A tryptophan on one helix of the target, a bacterial DUF91 domain-containing protein, offered a broad aromatic face on which several residues of an 87-residue minibinder rested. Around it lay a methionine-bearing loop and a patch of charged side chains.

Target: MRVKYEIRRNYPHMIGEDRLVWERFIKEKPGFFDEVEYDVHVGEGMSMPDNWDDKDMKWAKELTQKRIDVIGFRGNEIILVEIKRRVNLATLGQVLGYKFLYEREENLVGKTKSIVIAAVADVDDRDVLGHYDIKLFIA

Starting binder: HLSKADKEVLMKYAKAIEKAEKEGRDELADKLMVAMQKLLHILGAGFTPEQKEVARKIAMLQLEILMENPDLTPEEALKKAIEEYNQ

Predicted complex (target, then binder):
Amino acid sequence: MRVKYEIRRNYPHMIGEDRLVWERFIKEKPGFFDEVEYDVHVGEGMSMPDNWDDKDMKWAKELTQKRIDVIGFRGNEIILVEIKRRVNLATLGQVLGYKFLYEREENLVGKTKSIVIAAVADVDDRDVLGHYDIKLFIA
Amino acid sequence: HLSKADKEVLMKYAKAIEKAEKEGRDELADKLMVAMQKLLHILGAGFTPEQKEVARKIAMLQLEILMENPDLTPEEALKKAIEEYNQ
């Protein structure tokens, strides 16, 4: 569900330090997005037992799916946002995987961008992300 | 049908996995996923409520043991959890 790009009292599934990073980004760039969507589930989740009913299967799928922290909408752009305290090389795999799953499920292959917003990143991690066209913002 | 107690344990595993992933502890996250997958299958099986309660308690001990001793395999942590449960 799309909501305004603004400081909020609560963010779905945003853990302590990630919340602080996100709020600093909003304050530093208060018009960066038009709208956002939080905690977007992608993928099939963990393998489920064959004999669960549909309600329990859906609940467990949602519990174990991969989750994109924020999807930002800016004009016609769709931007997948990963929020981290500290970037590492696993962050690249996470971002690329989320982009792949989201684009396939939404029929948007090649039509999204990805960014990382973090408190801390090494120069090498910034360079690697940049090579894959993933902009890194320090907040 | 998943009970409230089943969901509570599964949510604790999911939260621990998410925390490990966010902290870059990918090996620990994988071990927790293995343990959670086994718990999902047990809770989906036709066990009695009493047997499921035992499974939930052992699964919670296994979670705590893996968090405190991340070098253990899920199987080693399970054996320790069973030993603690039987004390």
């Amino acid at each position: 569900m799309r909501v305004k790009y603004e400081i909020r009292r609560n963010y779905p599934h945003m853990i302590g330090e990630d919340r602080l990073v996100w709020e600093r980004f909003i304050k530093e760039k208060p018009g960066f997005f038009d709208e956002v969507e939080y905690d977007v589930h992608v993928g099939e989740g963990m393998s489920m037992p064959d004999n669960w009913d549909d309600k329990d299967m859906k609940w467990a799928k949602e519990l174990t799916q991969k989750r994109i922290d924020v999807i930002g909408f800016r004009g016609n752009e769709i931007i997948l946002v990963e929020i981290k305290r500290r970037v590492n090389l696993a962050t690249l795999g996470q971002v690329l995987g989320y982009k792949f799953l989201y684009e396939r499920e939404e029929n948007l292959v090649g039509k999204t961008k990805s960014i990382v917003i973090a408190a801390v990143a090494d120069v090498d991690d910034r360079d690697v992300l940049g090579h894959y066209d993933i902009k890194l913002f320090i907040a | 049908h998943l009970s409230k107690a089943d969901k509570e344990v599964l949510m604790k595993y999911a939260k621990a996995i998410e925390k490990a992933e966010k902290e870059g502890r990918d090996e620990l996250a994988d071990k927790l996923m293995v343990a959670m997958q086994k718990l999902l299958h047990i809770l989906g099986a036709g066990f009695t409520p009493e047997q499921k309660e035992v499974a939930r308690k052992i699964a919670m001990l296994q979670l705590e043991i893996l968090m405190e001793n991340p070098d253990l395999t899920p199987e080693e942590a399970l054996k320790k959890a069973i030993e603690e449960y039987n004390q």

Nothing here was measured at the bench; all structures and binding changes were computed predictions. Every mutation was in the binder, and each variant was compared with the parent sequence, the best design up to that point.

## Leu40Tyr

Leu40, on the binder's second helix, packed against the target's Met46 and Trp52. Tyrosine there was predicted to be very harmful. The model could no longer place the binder reliably, perhaps because the rigid ring was too large for this space.

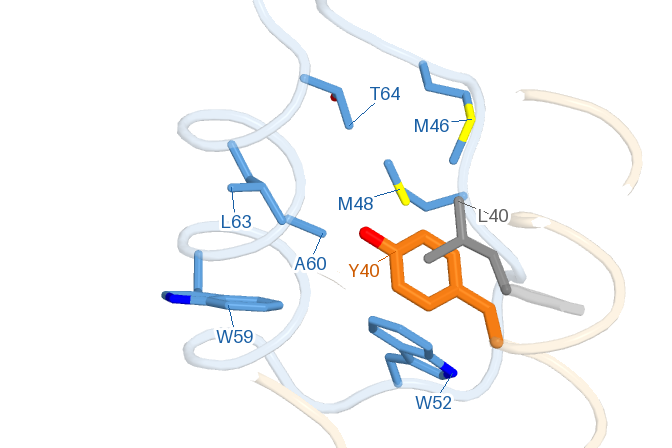
Leu40Tyr near target Met46, Met48 and Trp52, with the old side chain gray, the new one orange and target residues blue. Throughout, dashed lines are the polar contacts of just the one model drawn; the text follows the consensus of the predictions, so the two can differ.

## Leu43Arg

Leu43, a turn further along, only grazed the target's Trp52. The mutation was predicted to be harmless but was not kept. Arginine packed against the tryptophan, apparently to little benefit.

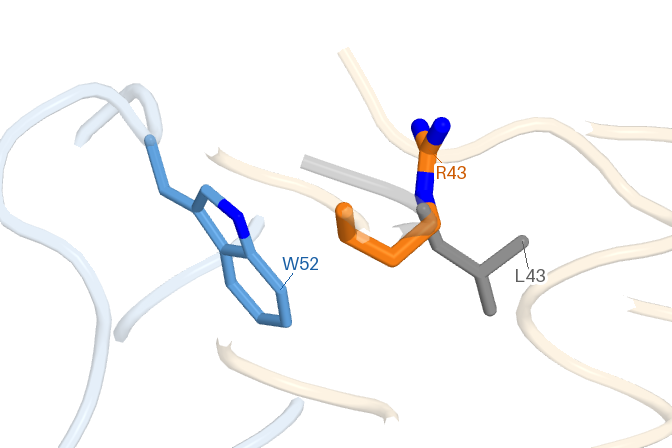
Leu43Arg beside target Trp52.

## Lys22Ile and Glu23Asp

Lys22, on the first helix, formed salt bridges with the target's Asp18, Asp69 and Glu82, while Glu23 had no lasting contact. This variant scored far below the parent sequence, and its binding mode was uncertain. Removing the positive charge from that acidic cluster was the likelier cause, though neither mutation was tested alone.

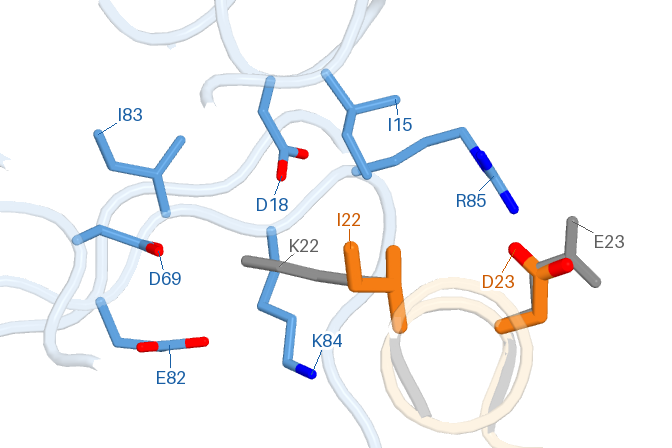
Lys22Ile with Glu23Asp, overlaid on the parent's pose near target Asp18, Asp69 and Glu82.

## Gly44Ile

Gly44, on the second helix, made a backbone hydrogen bond to the target's Asn51. The predicted effect was strongly negative, and no dependable complex emerged. A branched side chain probably prevented the close approach that glycine allowed.

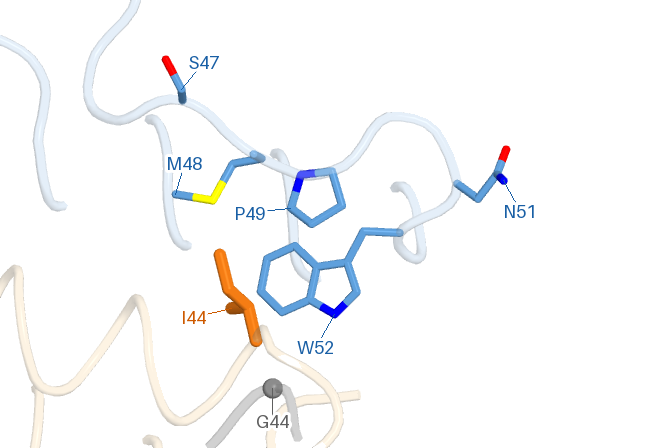
Gly44Ile beside target Pro49, Asn51 and Trp52.

## Glu18Val

The binder's Glu18, on the first helix, was salt-bridged to the target's Arg67. Valine scored far below it and left the docking in doubt. A short, nonpolar side chain was presumably a poor partner for this polar patch.

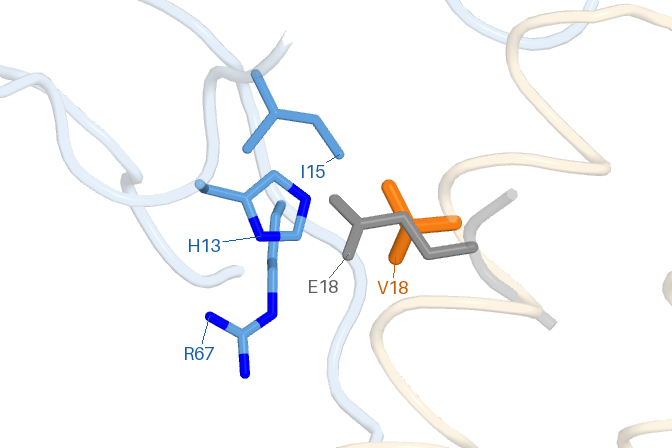
Glu18Val near target His13 and Arg67.

## Glu18Gln and Leu40Met

Here both Glu18, the partner of target Arg67, and Leu40, which lay on target Met46 and Trp52, were replaced. The pair was predicted to be helpful and entered the parent sequence. Gln18 packed against the target's His13 and Arg67, and Met40 against its Met48 and Trp52; target Leu63 gained a contact with binder Met11 and lost one with binder Met36.

The salt bridge was therefore dispensable. Glutamine may have kept the reach and polarity that valine lacked, and flexible methionine may have fitted where tyrosine could not, but their contributions could not be separated.

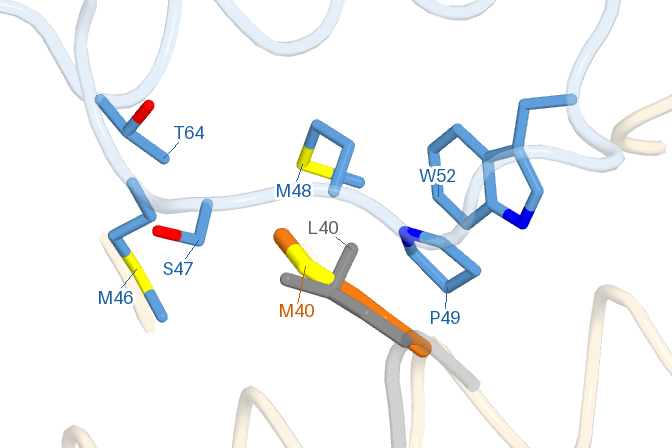
Leu40Met among target Met46, Met48 and Trp52.

## Asp26Asn and Met36Glu

On the second helix, Asp26 brushed the target's Ala90 and Met36 packed on its Met46. Together the mutations had a large negative predicted effect, although both contacts persisted. A carboxylate against the nonpolar methionine seemed the more plausible culprit.

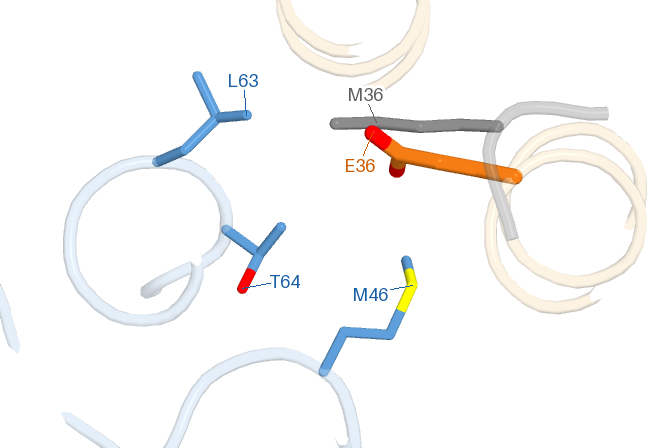
Met36Glu near target Met46, Leu63 and Thr64.

## Lys7Ile and Gln37Lys

Lys7, on the first helix, lay across the target's Trp59, and Gln37, on the second, packed on target Met46 and hydrogen-bonded to the backbone of Ser47. The variant was predicted to be very harmful, with no trustworthy placement. Losing either lysine's long reach over the ring or glutamine's amide could have been responsible.

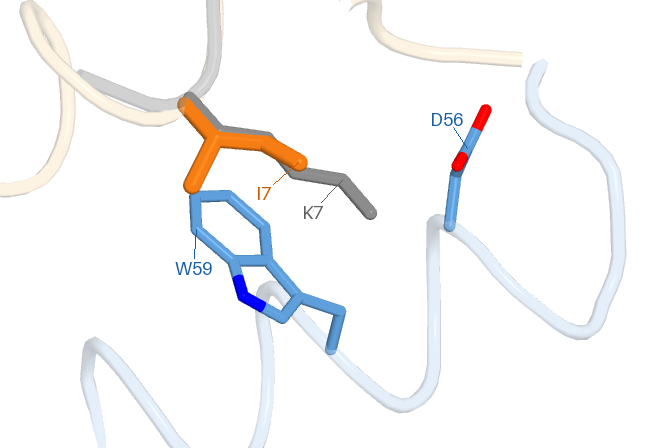
Lys7Ile, overlaid on the parent's pose beside target Asp56 and Trp59.

## His1Arg

The N-terminal His1 made only glancing contact with the target's Asp53 and Asp56. Arginine scored about level with it and was not adopted. A backbone hydrogen bond to Asp56 appeared, while binder Gln37 stopped packing on target Met46. The new charge found no salt bridge, which may explain the lack of gain.

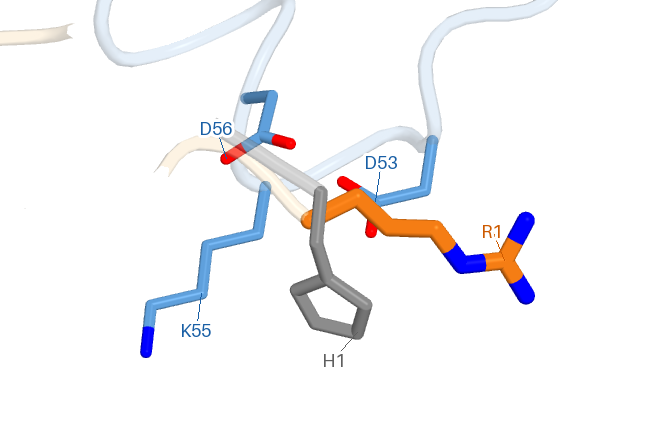
His1Arg near target Asp53 and Asp56.

## His41Asn

His41, on the second helix, packed against the target's Pro49. The predicted effect of asparagine was positive, and it was carried forward. The smaller residue hardly reached the proline, so the contacts did not explain the improvement.

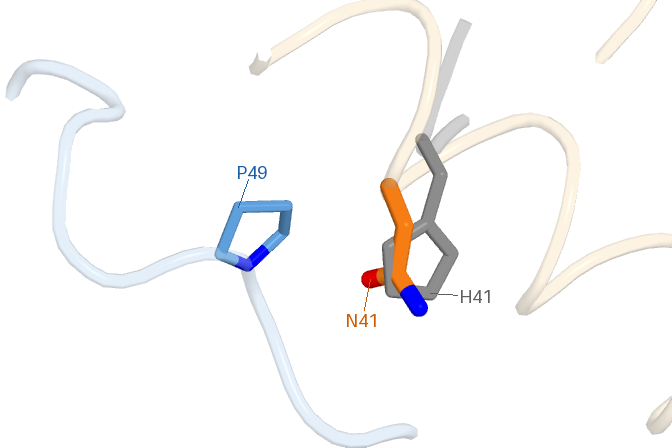
His41Asn beside target Pro49.

## Ala14Leu and Lys22Phe

Ala14, on the first helix, sat against the target's Leu63. Lys22 retained its salt bridges and now also hydrogen-bonded to target Ile83 and Lys84. The variant scored far below the parent sequence and lacked a credible docked structure. Phenylalanine could not compensate the acidic cluster, and leucine may also have crowded Leu63.

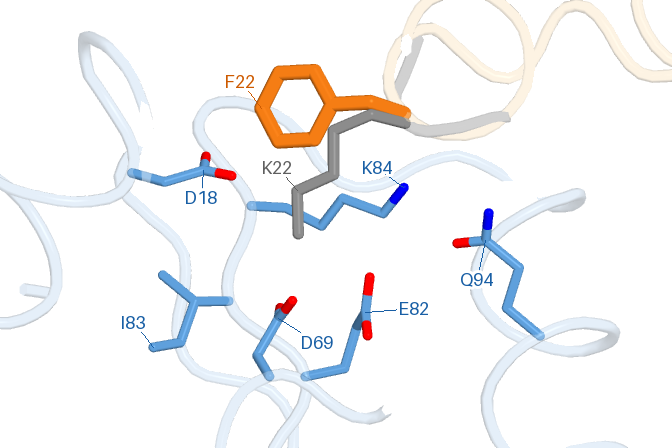
Lys22Phe, overlaid on the parent's pose near target Asp18, Asp69 and Glu82.

## Glu21Gln and Met36Val

Glu21, on the first helix, had a salt bridge to the target's Lys66 and a backbone hydrogen bond to its Gln94; Met36 packed on target Met46 and Thr64. These mutations were predicted to be very harmful. Gln21 merely skimmed target Lys84 and Gln94, and Val36 reached only Met46. Weaker polar contacts, thinner packing or both may have mattered.

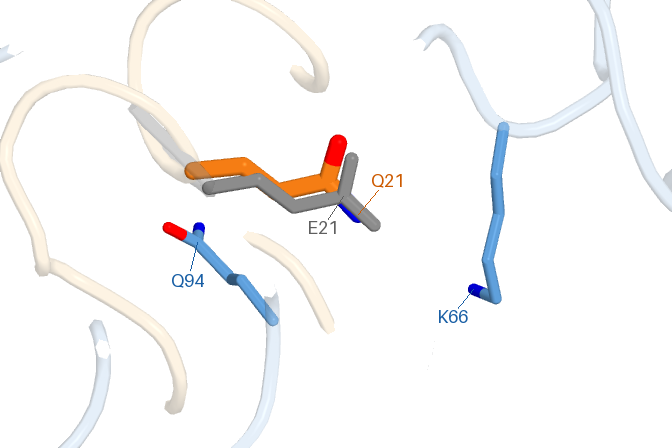
Glu21Gln near target Lys66 and Gln94.

## Asp26Ile and Met33Lys

Asp26 still barely reached the target's Ala90, and Met33, on the same helix, rested on target Met46. This variant scored above the parent sequence and replaced it. Ile26 packed on Ala90, Lys33 kept the Met46 contact, and binder Gln18 gained packing on target His13. However, Lys33 sat near the like charge of target Lys66, which lost its salt bridge to binder Glu21. Nonpolar contact with Ala90 may have outweighed those costs, though neither mutation was isolated.

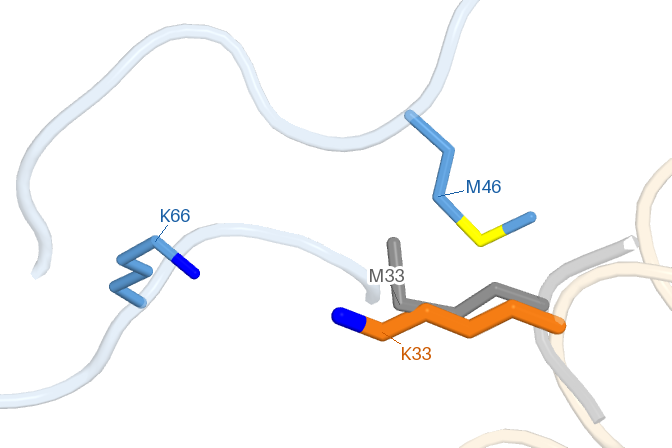
Met33Lys near target Met46 and Lys66.

## Leu2Lys and Gly44Arg

Leu2, in the N-terminal loop, packed on the target's Trp52, Asp56 and Trp59, with a backbone hydrogen bond to Asp56; Gly44 bonded to target Asn51. The predicted effect was sharply negative, and the binder's position became uncertain. Arginine may have obstructed the approach to Asn51, as suspected for isoleucine, while lysine brought charge between two aromatic rings.

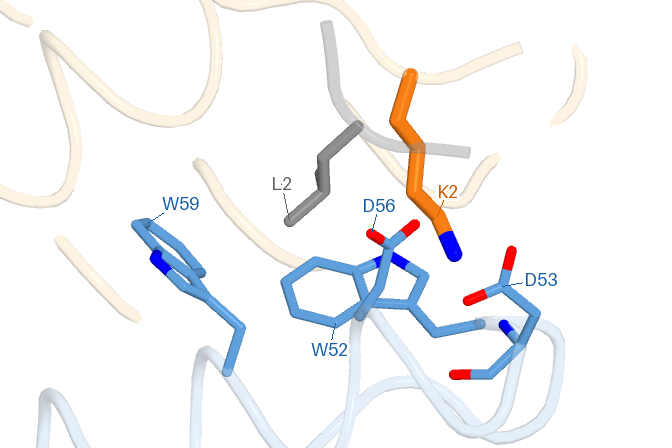
Leu2Lys, overlaid on the parent's pose among target Trp52, Asp56 and Trp59.

## His1Asn and Lys7Phe

His1 lightly touched target Asp53 and Asp56, and Lys7 covered target Trp59. The pair scored far below the parent sequence, without a reliable binding mode. Since position 1 had tolerated arginine, suspicion fell on position 7, where both hydrophobic replacements had accompanied large losses.

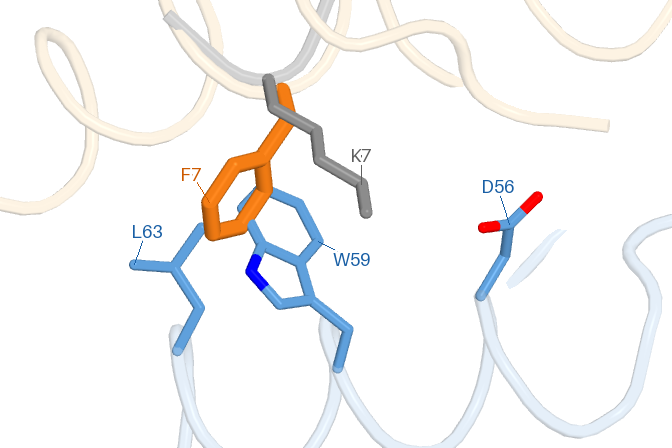
Lys7Phe, overlaid on the parent's pose beside target Asp56, Trp59 and Leu63.

## Met36Arg and Met40Arg

Met36 packed on the target's Met46 and Thr64, and Met40 on its Met48 and Trp52. Two arginines were predicted to be severely harmful, and no convincing complex formed. Bulky charged groups were probably too costly to bury on this largely nonpolar surface.

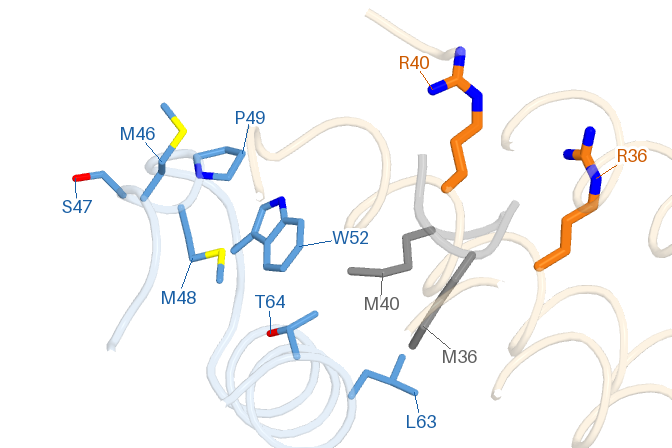
Met36Arg and Met40Arg near target Met46, Met48, Trp52 and Thr64.

## Met11Ser

Met11, on the first helix, lay against the target's Trp59 and Leu63. Serine was predicted to be harmless, though it was not retained. It scarcely touched either residue, and binder Gln18 lost its hydrogen bond and packing with target His13. Evidently these contacts contributed little, perhaps because neighboring binder residues still covered Trp59 and Leu63.

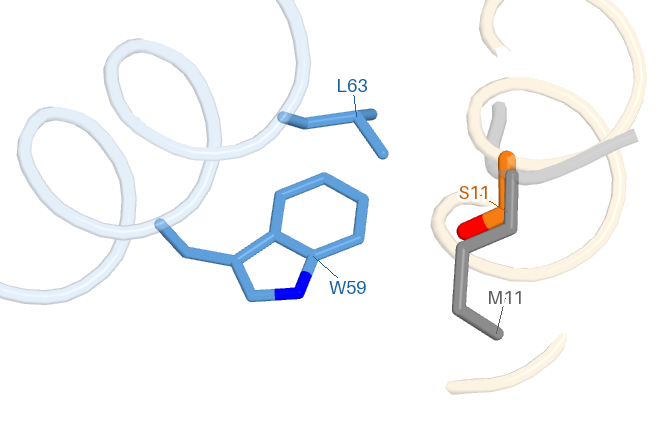
Met11Ser beside target Trp59 and Leu63.

## Leu43Tyr

Leu43 remained at the fringe of the target's Trp52. With tyrosine the predicted effect was neutral, so the parent sequence stood. The ring packed on Trp52, but, as with arginine, extra contact there seemed to add little.

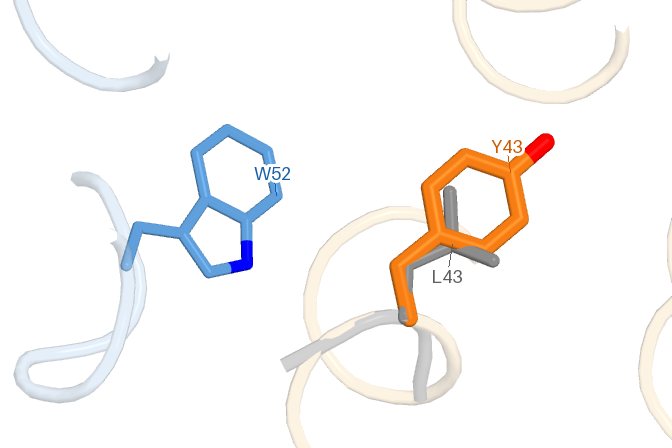
Leu43Tyr beside target Trp52.

## What the target wanted

The best design carried Glu18Gln, Asp26Ile, Met33Lys, Leu40Met and His41Asn. It scored far above the starting binder, with a confidently predicted interface.

Final binder: HLSKADKEVLMKYAKAIQKAEKEGRIELADKLKVAMQKLMNILGAGFTPEQKEVARKIAMLQLEILMENPDLTPEEALKKAIEEYNQ

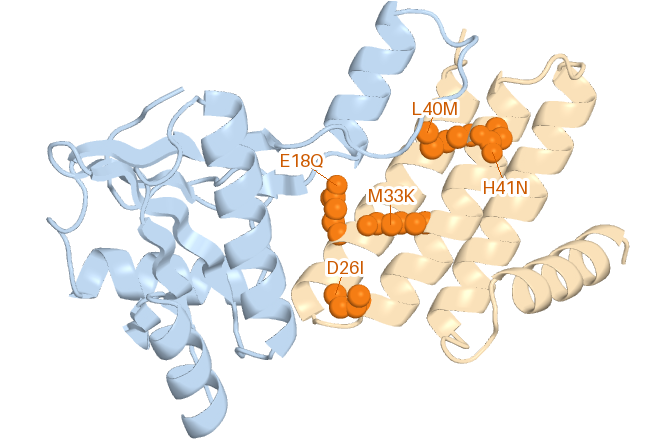
The final complex, with the target pale blue, the binder pale orange and side chains differing from the start as orange spheres.

The predictions favored a binder that covered the target's Trp59 and Leu63 with Leu2, Lys7, Leu10 and Ala14, and set Lys22 into the target's acidic cluster of Asp18, Asp69 and Glu82. On the second helix, they favored flexible, nonpolar methionines at 36 and 40 against the target's Met46, Met48 and Trp52, with Gln37 and Gly44 hydrogen-bonding to the same target loop. Binder position 18 suited a long polar residue, and 41 did better with asparagine than histidine. Ile26 and Lys33 were supported only as a pair, while positions 1, 11 and 43 tolerated change without gain.

The clearest things to avoid, each predicted to be very harmful alone, were valine at 18, tyrosine at 40 and isoleucine at 44. Paired mutations also argued, less directly, against hydrophobic replacements for Lys7 or Lys22, against losing Glu21 or Gln37, and against charge at 2, 36 or 40.